Q: On a surface crowded with glutamates, lysines and glutamines, one small, greasy alanine stands out. It belongs to PatD, the heterocyst frequency control protein from Cyanobacteriota, and the binder is a nanobody. Both chains are numbered sequentially as shown.
Target sequence: MLPLSYRERYQVFLETLKQLQEHLHTDFNPKQLKAIFSQLQAQFQEEIMSLTGEELTGETRSRWQSSQTEVHRMMRLLQNDMMFLQTSRSSQTSQQRLTTVRDRVGKLIDFADAFTKE
Starting nanobody: QVKLEESGGGSVQAGGSLRLSCAASGHIYMILQMGWFRQVPGKEREGVARIFTGRGYTWYADSVRDRFTISQDNAKNTVYLQMNSLKLEDTAIYYCTLRAVLDDDDGEVYKVWGQGTQVTVSS

In silico complex, binder last:
């Protein structure tokens, strides 16, 4: 079980992920999406990457470290996806990138949600 | 530019209540977060309460969780901090904070601090 301070930081991260998901589902407002994603990136840098894991031991630390590495990778990939989505001019290309972005956000939600519960 | 206007500070006896207000003005496209920090002279600023305006999620520091309530009026770009059951240790300068995207920006988040308002709790 993660410390309360870890779970609260993942909860903040999760709420912004859900906001992003909602906006990805309801409209294609690039400025709003960029704003929400910029907040998500700031929260990741300020709240999530600042967690060291020094309080964690054994299997809990190992699982957390592995998951944190995966979250970092997915955030980097999502940054690229969001950049392409914001610059896309074609509805076909935008739809394909939107599908990828929605999937990526969904997986990040699954990671964050698990950490708020454990 | 964006400006934060804080009000409602002052002096109160322990056990009393105060309500802080913070109104944001300027060319704001989207507010992402508003909140309150406080600072006792000689110490670092500490977070008190935050509200994430998109989904309305609220966060509180443990020291205030059941005594303070943050709320928002999105139509007025205003956040409130209701402070009940005030204690001597709540004495501090309270700063409003904002994270927002401005009308003329390309979606970058702008971080703004208020000027601070003094809250003094006496016995």
């Amino acid at each position: 079980m993660l410390p309360l301070s870890y779970r609260e930081r993942y909860q903040v991260f999760l709420e912004t992920l859900k906001q992003l998901q909602e906006h990805l589902h309801t409209d294609f407002n690039p400025k709003q999406l960029k704003a929400i994603f910029s907040q998500l990136q700031a929260q990741f840098q300020e709240e999530i990457m600042s967690l060291t894991g020094e309080e964690l031991t054994g299997e809990t630390r190992s699982r957390w470290q592995s998951s944190q590495t995966e979250v970092h990778r997915m955030m980097r990939l999502l940054q690229n996806d969001m950049m392409f989505l914001q610059t896309s001019r074609s509805s076909q290309t935008s739809q394909q990138r939107l599908t990828t972005v929605r999937d990526r956000v969904g997986k990040l939600i699954d990671f964050a949600d698990a950490f708020t519960k454990e | 530019q964006v400006k934060l206007e804080e009000s409602g500070g002052g002096s109160v006896q322990a056990g009393g209540s105060l309500r802080l207000s913070c109104a944001a003005s300027g060319h704001i496209y989207m507010i992402l977060q508003m909140g309150w920090f406080r600072q006792v002279p000689g110490k670092e600023r500490e977070g008190v309460a935050r509200i994430f305006t998109g989904r309305g999620y609220t966060w509180y520091a443990d020291s205030v969780r059941d005594r303070f309530t943050i709320s928002q009026d999105n139509a007025k770009n205003t956040v409130y901090l209701q402070m009940n059951s005030l204690k001597l240790e709540d004495t501090a300068i309270y700063y409003c904070t904002l994270r927002a995207v401005l009308d003329d920006d390309d979606g970058e988040v702008y971080k703004v601090w208020g000027q601070g308002t003094q809250v003094t709790v006496s016995s």
What meets that alanine, Ala35?

A: The binder's Leu32 in CDR1 and Val101 in CDR3. Leu32 also covers the target's Ile36 and Gln39. Around this patch the contacts are mostly polar: binder Arg50, Arg55, Arg65 and Arg99 pair with target glutamates, while the CDR3 aspartates lie near Lys31 and Lys34. All of this is computed: a structure prediction model supplies the poses, and its interface score is the basis for judging each mutation. Nothing here is measured.

Q: Start with those aspartates. Is the round with Asp103 to Arg, Asp105 to Gly and Asp106 to Pro a neutral change as far as binding goes?

A: No, it's predicted to be detrimental, by a large margin. In the template, the backbones of Asp103 and Asp105 hydrogen-bond to Lys31, and Asp106 holds Lys34 by backbone and charge. The variant gets no reliable pose. Losing negative charge beside two lysines probably hurts, but the three mutations can't be separated. The template stays.

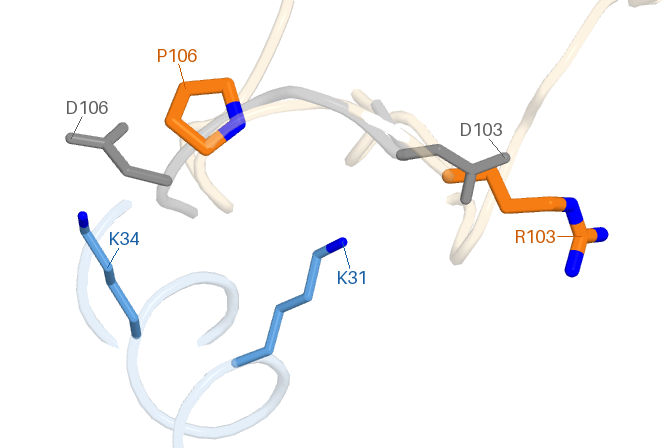
Close-up of Asp103 to Arg and Asp106 to Pro near target Lys31 and Lys34, with the old side chains gray, the new ones orange and the target's residues blue. The close-ups each come from a single predicted structure, whose polar contacts are dashed; the text counts only contacts that most of the models share.

Q: What's the predicted binding verdict on Gly54 to Leu, Trp59 to Ala and Val101 to Tyr?

A: Unfavorable: much weaker binding is expected. Gly54 only grazes target Gln19, and Trp59 only grazes Glu8, both from CDR2, whereas Val101 sits against Ala35. The model can't place this variant with confidence, so there are no new contacts to read. The larger Tyr101 may crowd the patch, but that is untested alone. The template is unchanged.

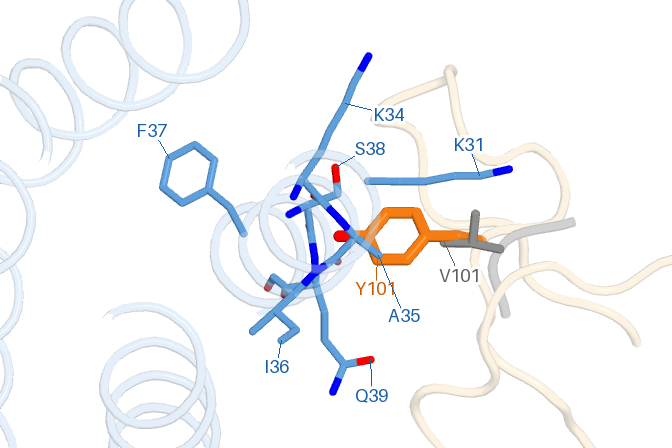
Val101 to Tyr, laid onto the earlier design's pose, with target residues including Lys34, Ala35 and Ser38.

Q: Does the Leu32 to Val, Phe52 to Tyr and Tyr57 to Phe variant lose or gain affinity relative to the template?

A: It loses affinity, by a wide predicted margin. Leu32 covers Ala35, Ile36 and Gln39; in CDR2, Phe52 lies on target Val12 and Tyr57 on Gln11 and Glu15. No dependable pose emerges. Valine is smaller than leucine and may cover less, though any of the three could be responsible. The template holds.

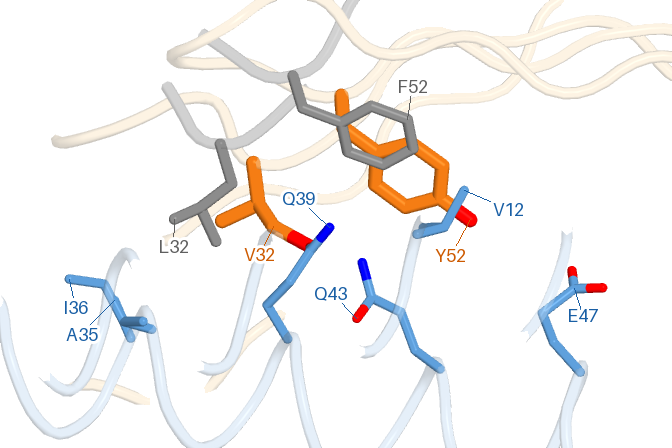
Leu32 to Val and Phe52 to Tyr, with target residues including Val12, Ala35 and Ile36.

Q: Now Leu32 to Ile by itself. In which direction is affinity predicted to shift?

A: Downward, and steeply. Ile32 still touches Ala35 and Gln39 but loses Ile36, as does neighboring Met30. Tyr57 gains a contact with Val12. Size and polarity hardly change, so the lost Ile36 contacts are the only clue, and they don't fully explain so large a drop. Leu32 remains.

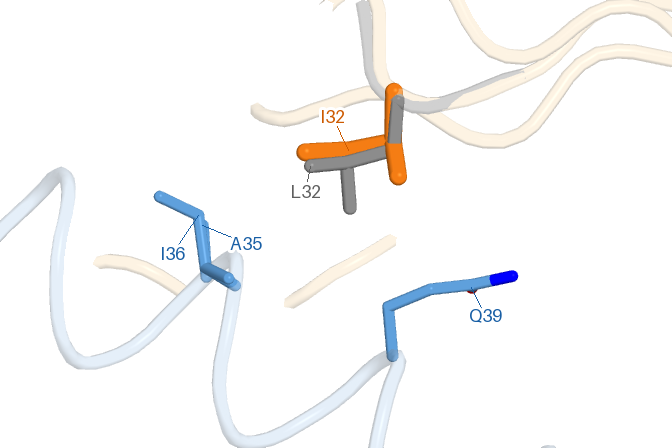
Leu32 to Ile, with target Ala35, Ile36 and Gln39.

Q: Would Tyr29 to Asp, Leu32 to Gly and Arg55 to Gly together tighten or loosen the grip on the target?

A: Loosen it, severely, according to the prediction. Tyr29 in CDR1 hydrogen-bonds to target Asn29 and lies on Lys31 and Gln32. Arg55 in CDR2 pairs with Glu15 and Glu22, though it also sits near the like-charged Lys18. The variant has no trustworthy pose. Two side chains are all but erased, a likely cost, but the blame can't be divided. The template stands.

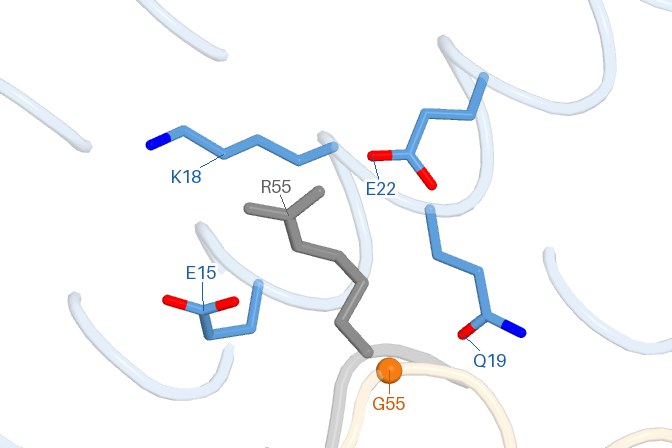
Arg55 to Gly, laid onto the earlier design's pose, with target Glu15, Lys18, Gln19 and Glu22.

Q: Is the set Leu32 to Val, Trp59 to His and Asp106 to Glu neutral for binding?

A: No, it's predicted to be strongly detrimental. Leu32 leaves the Ala35 patch, Trp59 its slight touch on Glu8, and Asp106 its place by Lys34. Glutamate keeps the negative charge, so charge loss is no explanation there. Without a confident pose, the contacts don't say which mutation matters. The template carries on.

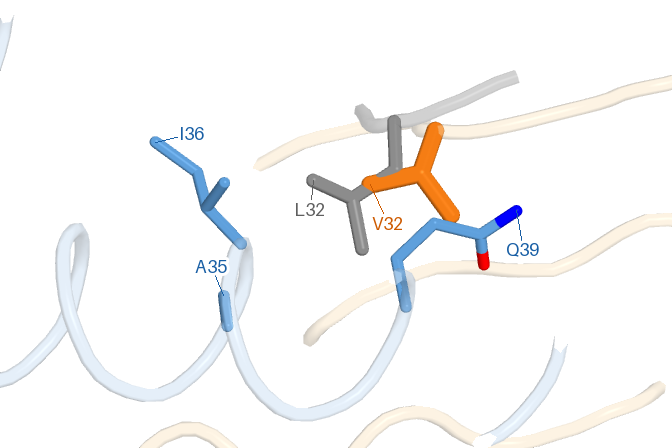
Leu32 to Val, with target Ala35, Ile36 and Gln39.

Q: What's the verdict on Tyr29 to Arg, Leu32 to Ile and Val101 to Ser?

A: Unfavorable: far weaker binding is predicted, again with no settled pose. Leu32 to Ile is already costly alone, so it may account for much of this. Arg29 would also put positive charge where Tyr29 meets Lys31, and Ser101 would put a polar group against Ala35, but neither is isolated. Nothing is carried forward.

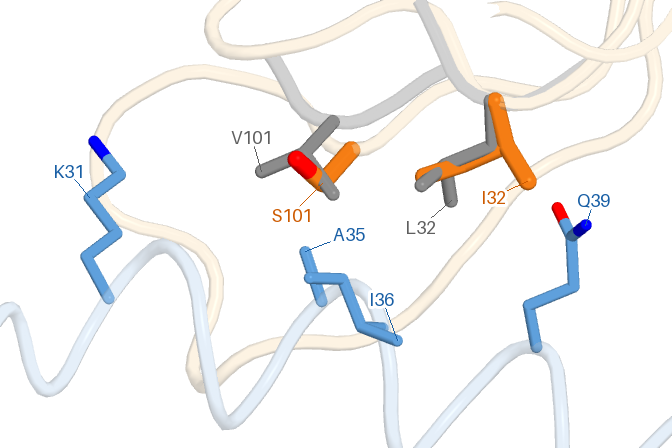
Leu32 to Ile and Val101 to Ser, laid onto the earlier design's pose, with target Lys31, Ala35, Ile36 and Gln39.

Q: Take Tyr29 to Trp, Leu32 to Thr and Gln33 to Ser, all in CDR1. Is affinity gained or lost?

A: Neither gain nor loss is predicted. Trp29 keeps Lys31 and Gln32 but drops the hydrogen bond to Asn29. Thr32 keeps only Gln39, Ser33 loses a faint touch there, and Met30 lets go of Gln32 and Ile36. Elsewhere, Phe52 gains Gln43 and Glu47, Trp59 gains Arg9, and Arg55 moves away from Lys18. Those gains may offset the losses. The template is kept.

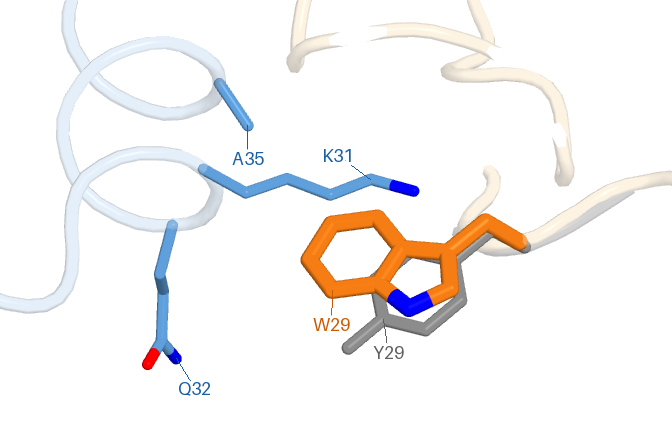
Tyr29 to Trp, with the old binder laid onto the new pose and target Lys31, Gln32 and Ala35 drawn.

Q: Predict the direction for Met30 to Trp, Gln33 to Tyr and Tyr57 to Ala.

A: Downward; affinity likely drops a great deal. Met30 rests on Gln32 and Ile36, Gln33 grazes Gln39, and Tyr57 covers Gln11 and Glu15. Alanine is too small to replace Tyr57's coverage, a plausible cost, but the two added aromatics could matter as much. The pose is unreliable, and the template stays.

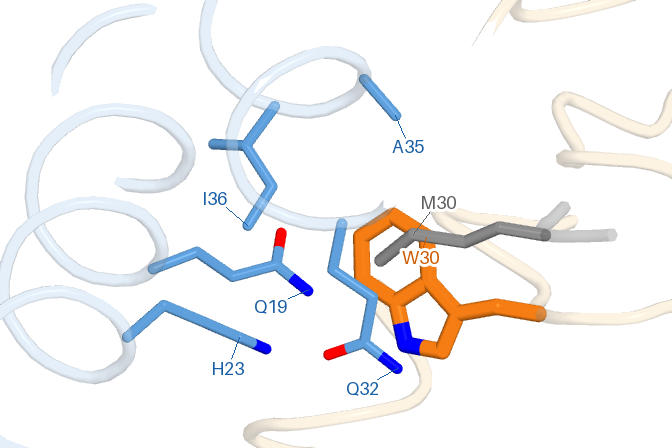
Met30 to Trp, with target residues including Gln32, Ala35 and Ile36.

Q: Would Leu32 to Phe, made alone, tighten or loosen the grip?

A: Tighten it, the model predicts, by a clear step. Phe32 keeps Ala35, Ile36 and Gln39, and its larger aromatic ring probably covers them better. Tyr29 now reaches Ala35, and its side chain hydrogen-bonds to the backbone of Gln32. Asp103's backbone bond to Lys31 and Asp106's salt bridge with Lys34 disappear, so neither seems indispensable. Phe32 enters the template.

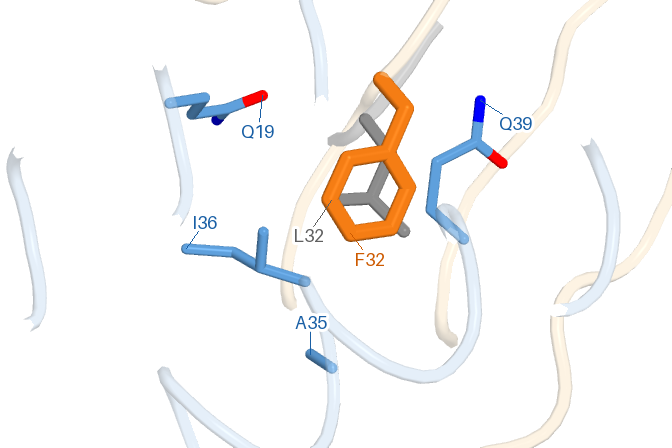
Leu32 to Phe, with target Gln19, Ala35, Ile36 and Gln39.

Q: On that template, is Phe52 to Leu alone a neutral change?

A: No, it's predicted to be sharply detrimental. Phe52 lies on Val12, and leucine is greasy too, so polarity is no explanation. The model loses confidence in the pose, and the contacts don't show why. Phe52 stays.

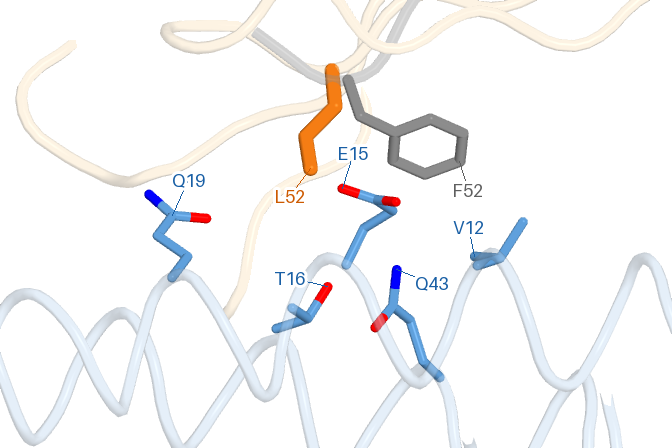
Phe52 to Leu, laid onto the earlier design's pose, with target residues including Val12, Glu15 and Thr16.

Q: What's the verdict on Tyr29 to Phe, Gly54 to Tyr and Arg55 to Ser?

A: Favorable: clearly stronger binding is predicted. Phe29 gives up the hydrogen bond to Gln32's backbone but still covers Lys31, Gln32 and Ala35. Tyr54 reaches Gln19, Glu22 and His23, which glycine can't. Ser55 trades Arg55's salt bridges with Glu15 and Glu22 for one hydrogen bond to Glu15, and the clash of charge with Lys18 goes. Tyr54's new surface probably helps, but the shares are unknown. All three mutations join Phe32 in the template.

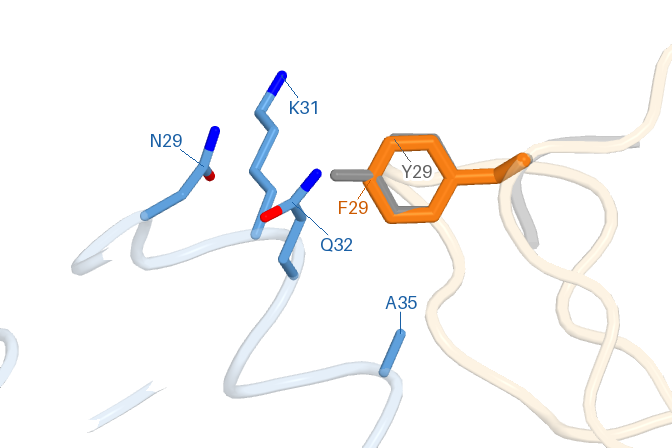
Tyr29 to Phe, with target Asn29, Lys31, Gln32 and Ala35.

Q: And Phe52 to Trp, Ser55 to Phe and Val109 to Ala: affinity lost or gained?

A: Lost, heavily, by the prediction. Phe52 now lies on Glu15 and Thr16, Ser55 hydrogen-bonds to Glu15, and Val109 in CDR3 covers Ser38 and Gln39. A phenylalanine at 55 can't make that side-chain hydrogen bond, one possible cause among three. No firm pose results, and the template is unchanged.

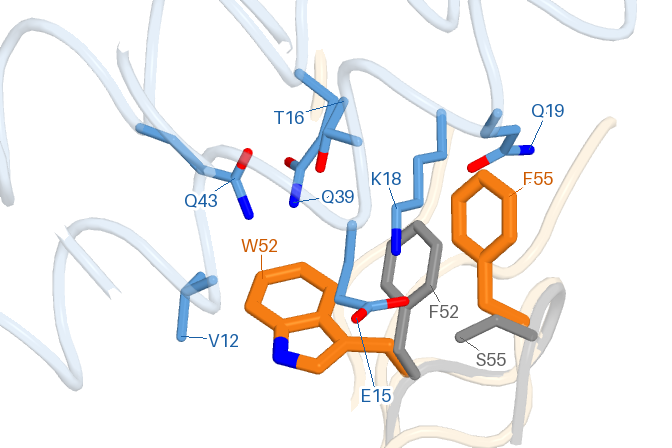
Phe52 to Trp and Ser55 to Phe, laid onto the earlier design's pose, with target residues including Val12, Glu15 and Thr16.

Q: Which way does affinity go with Phe29 to Tyr, Phe52 to Leu and Gly107 to Tyr?

A: Upward; affinity is predicted to rise clearly. Tyr29 recovers its hydrogen bond to Gln32's backbone, and Leu52 touches Val12 and Glu15. Tyr107 in CDR3 covers Lys31, Lys34 and Ala35 while its backbone keeps the bond to Ser38. That added aromatic surface is a likely contributor, not a proven one. Leu52 fails alone earlier, so its value seems to depend on its surroundings. All three mutations are carried forward.

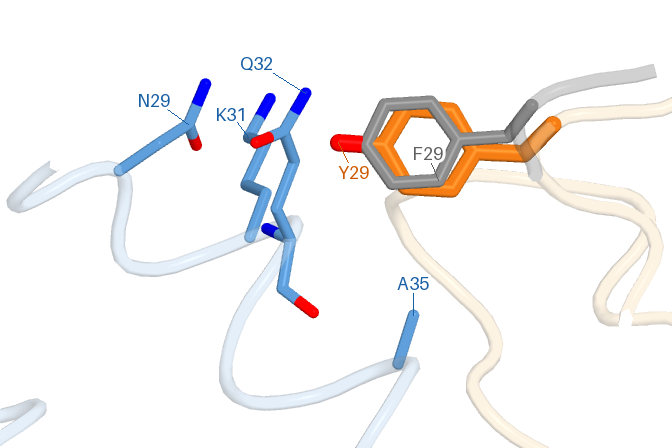
Phe29 to Tyr, with target Asn29, Lys31, Gln32 and Ala35.

Q: Would Tyr29 to Phe, Arg99 to Leu and Tyr107 to Gly tighten or loosen the grip?

A: Loosen it, plainly, in the model's estimate. Phe29 loses its hydrogen bond, Leu99 loses the salt bridge with Glu46, and Gly107 keeps only its backbone bond to Ser38. Arg50's pairing with Glu47, Ser55's bond to Glu15 and Asp104's contact with Lys31 vanish too; Asp106's backbone gains Lys34. Leucine can't replace arginine's charge, a probable part of the loss. The template stays.

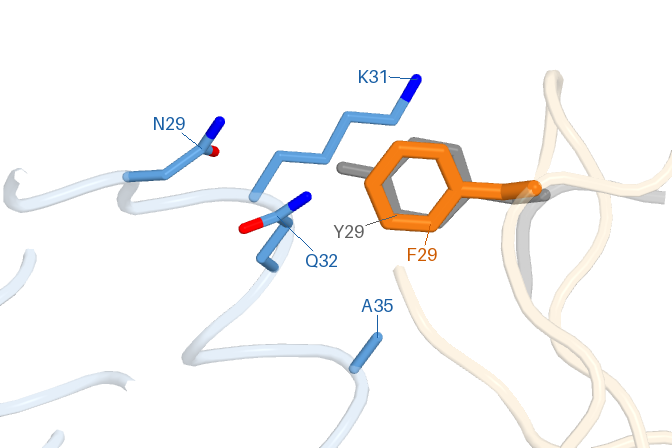
Tyr29 to Phe, with target Asn29, Lys31, Gln32 and Ala35.

Q: Are Tyr29 to Gly, Arg50 to His and Ser55 to Thr neutral together?

A: No, they're predicted to be very detrimental. Tyr29 supplies aromatic cover and a hydrogen bond, Arg50 a salt bridge with Glu47, and Ser55 a hydrogen bond to Glu15. Glycine has no side chain to replace Tyr29's contacts, a likely cost, but nothing is isolated and the pose is uncertain. No mutation is kept.

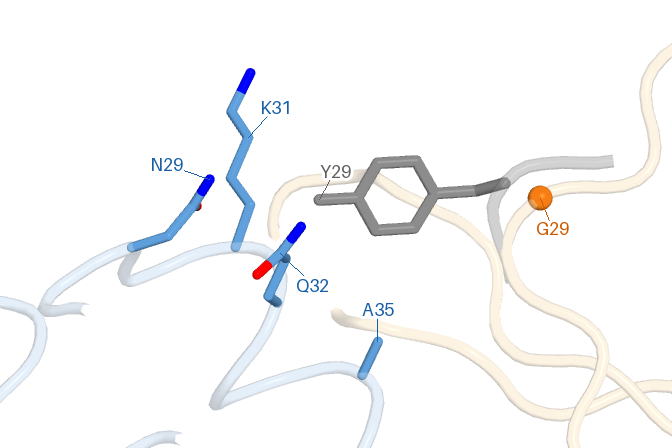
Tyr29 to Gly, laid onto the earlier design's pose, with target Asn29, Lys31, Gln32 and Ala35.

Q: What's the verdict on Leu52 to Val, Ser55 to Thr and Tyr57 to Leu, all in CDR2?

A: Unfavorable: plainly weaker binding is predicted. The smaller Val52 only skims Val12 and Glu15. Thr55 keeps the hydrogen bond to Glu15 and adds contact, and Leu57 still covers Gln11 and Glu15. Two salt bridges go, Arg50 with Glu47 and Arg65 with Glu8, which may explain much of the drop. The template holds.

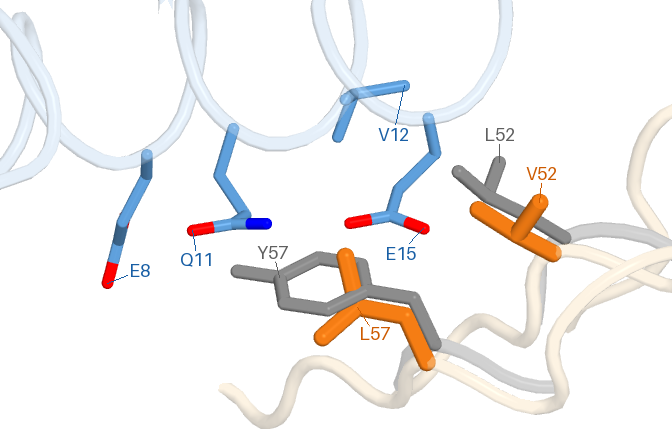
Leu52 to Val and Tyr57 to Leu, with target Glu8, Gln11, Val12 and Glu15.

Q: Does Arg50 to Glu alone gain or lose affinity?

A: It loses affinity, by a large predicted margin. Arg50 pairs with Glu47; Glu50 finds no steady partner, the whole pose shifts, and Trp59 loses Glu8. Negative facing negative is the likely reason. Arg50 stays.

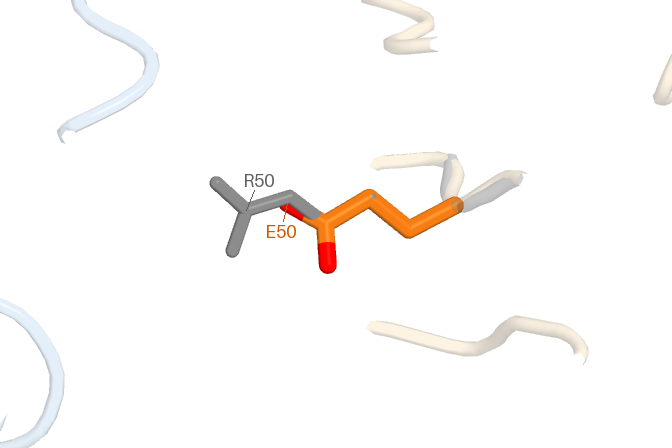
Arg50 to Glu, with the old binder laid onto the new pose and no target residue close enough to be drawn.

Q: So which design comes out best?

A: The template with Phe32, Leu52, Tyr54, Ser55 and Tyr107, predicted to be far better than the start, with a confident interface.
Best design: QVKLEESGGGSVQAGGSLRLSCAASGHIYMIFQMGWFRQVPGKEREGVARILTYSGYTWYADSVRDRFTISQDNAKNTVYLQMNSLKLEDTAIYYCTLRAVLDDDDYEVYKVWGQGTQVTVSS

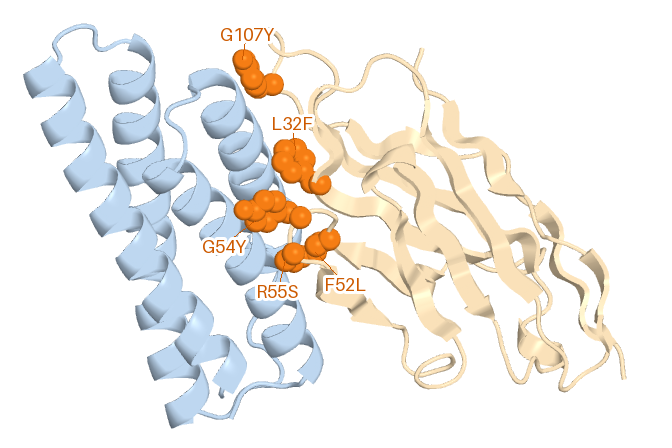
The whole complex, target pale blue and binder pale orange, with the side chains that differ from the start as orange spheres.

Q: What does this target want from a binder?

A: The predictions favor an aromatic center with charged edges. Position 32 wants phenylalanine over Ala35, Ile36 and Gln39; isoleucine alone is costly. Position 29 suits an aromatic, with tyrosine adding a hydrogen bond, while Asp, Arg and Gly appear only in failing sets. Tyr54 and Tyr107 extend the cover toward Gln19 and His23, and toward Lys31 and Lys34, though each arrives in company.

At the edges, Arg50 is the best-supported charge, facing Glu47. Arg99 opposite Glu46 and Arg65 opposite Glu8 look worth keeping, as does Asp104 beside Lys31. Ser55 does enough with Glu15. Tyr57 is best left alone, since every set that replaces it does worse. Leu52 works beside Tyr54 and Tyr107 but not in the earlier setting, so it's worth retesting whenever its neighbors change.

What to avoid is acid facing the glutamates, and shrinking the side chains that cover the Ala35 patch. Adding positive charge near Lys31 and Lys34 is also a risk, though that rests only on combined mutations.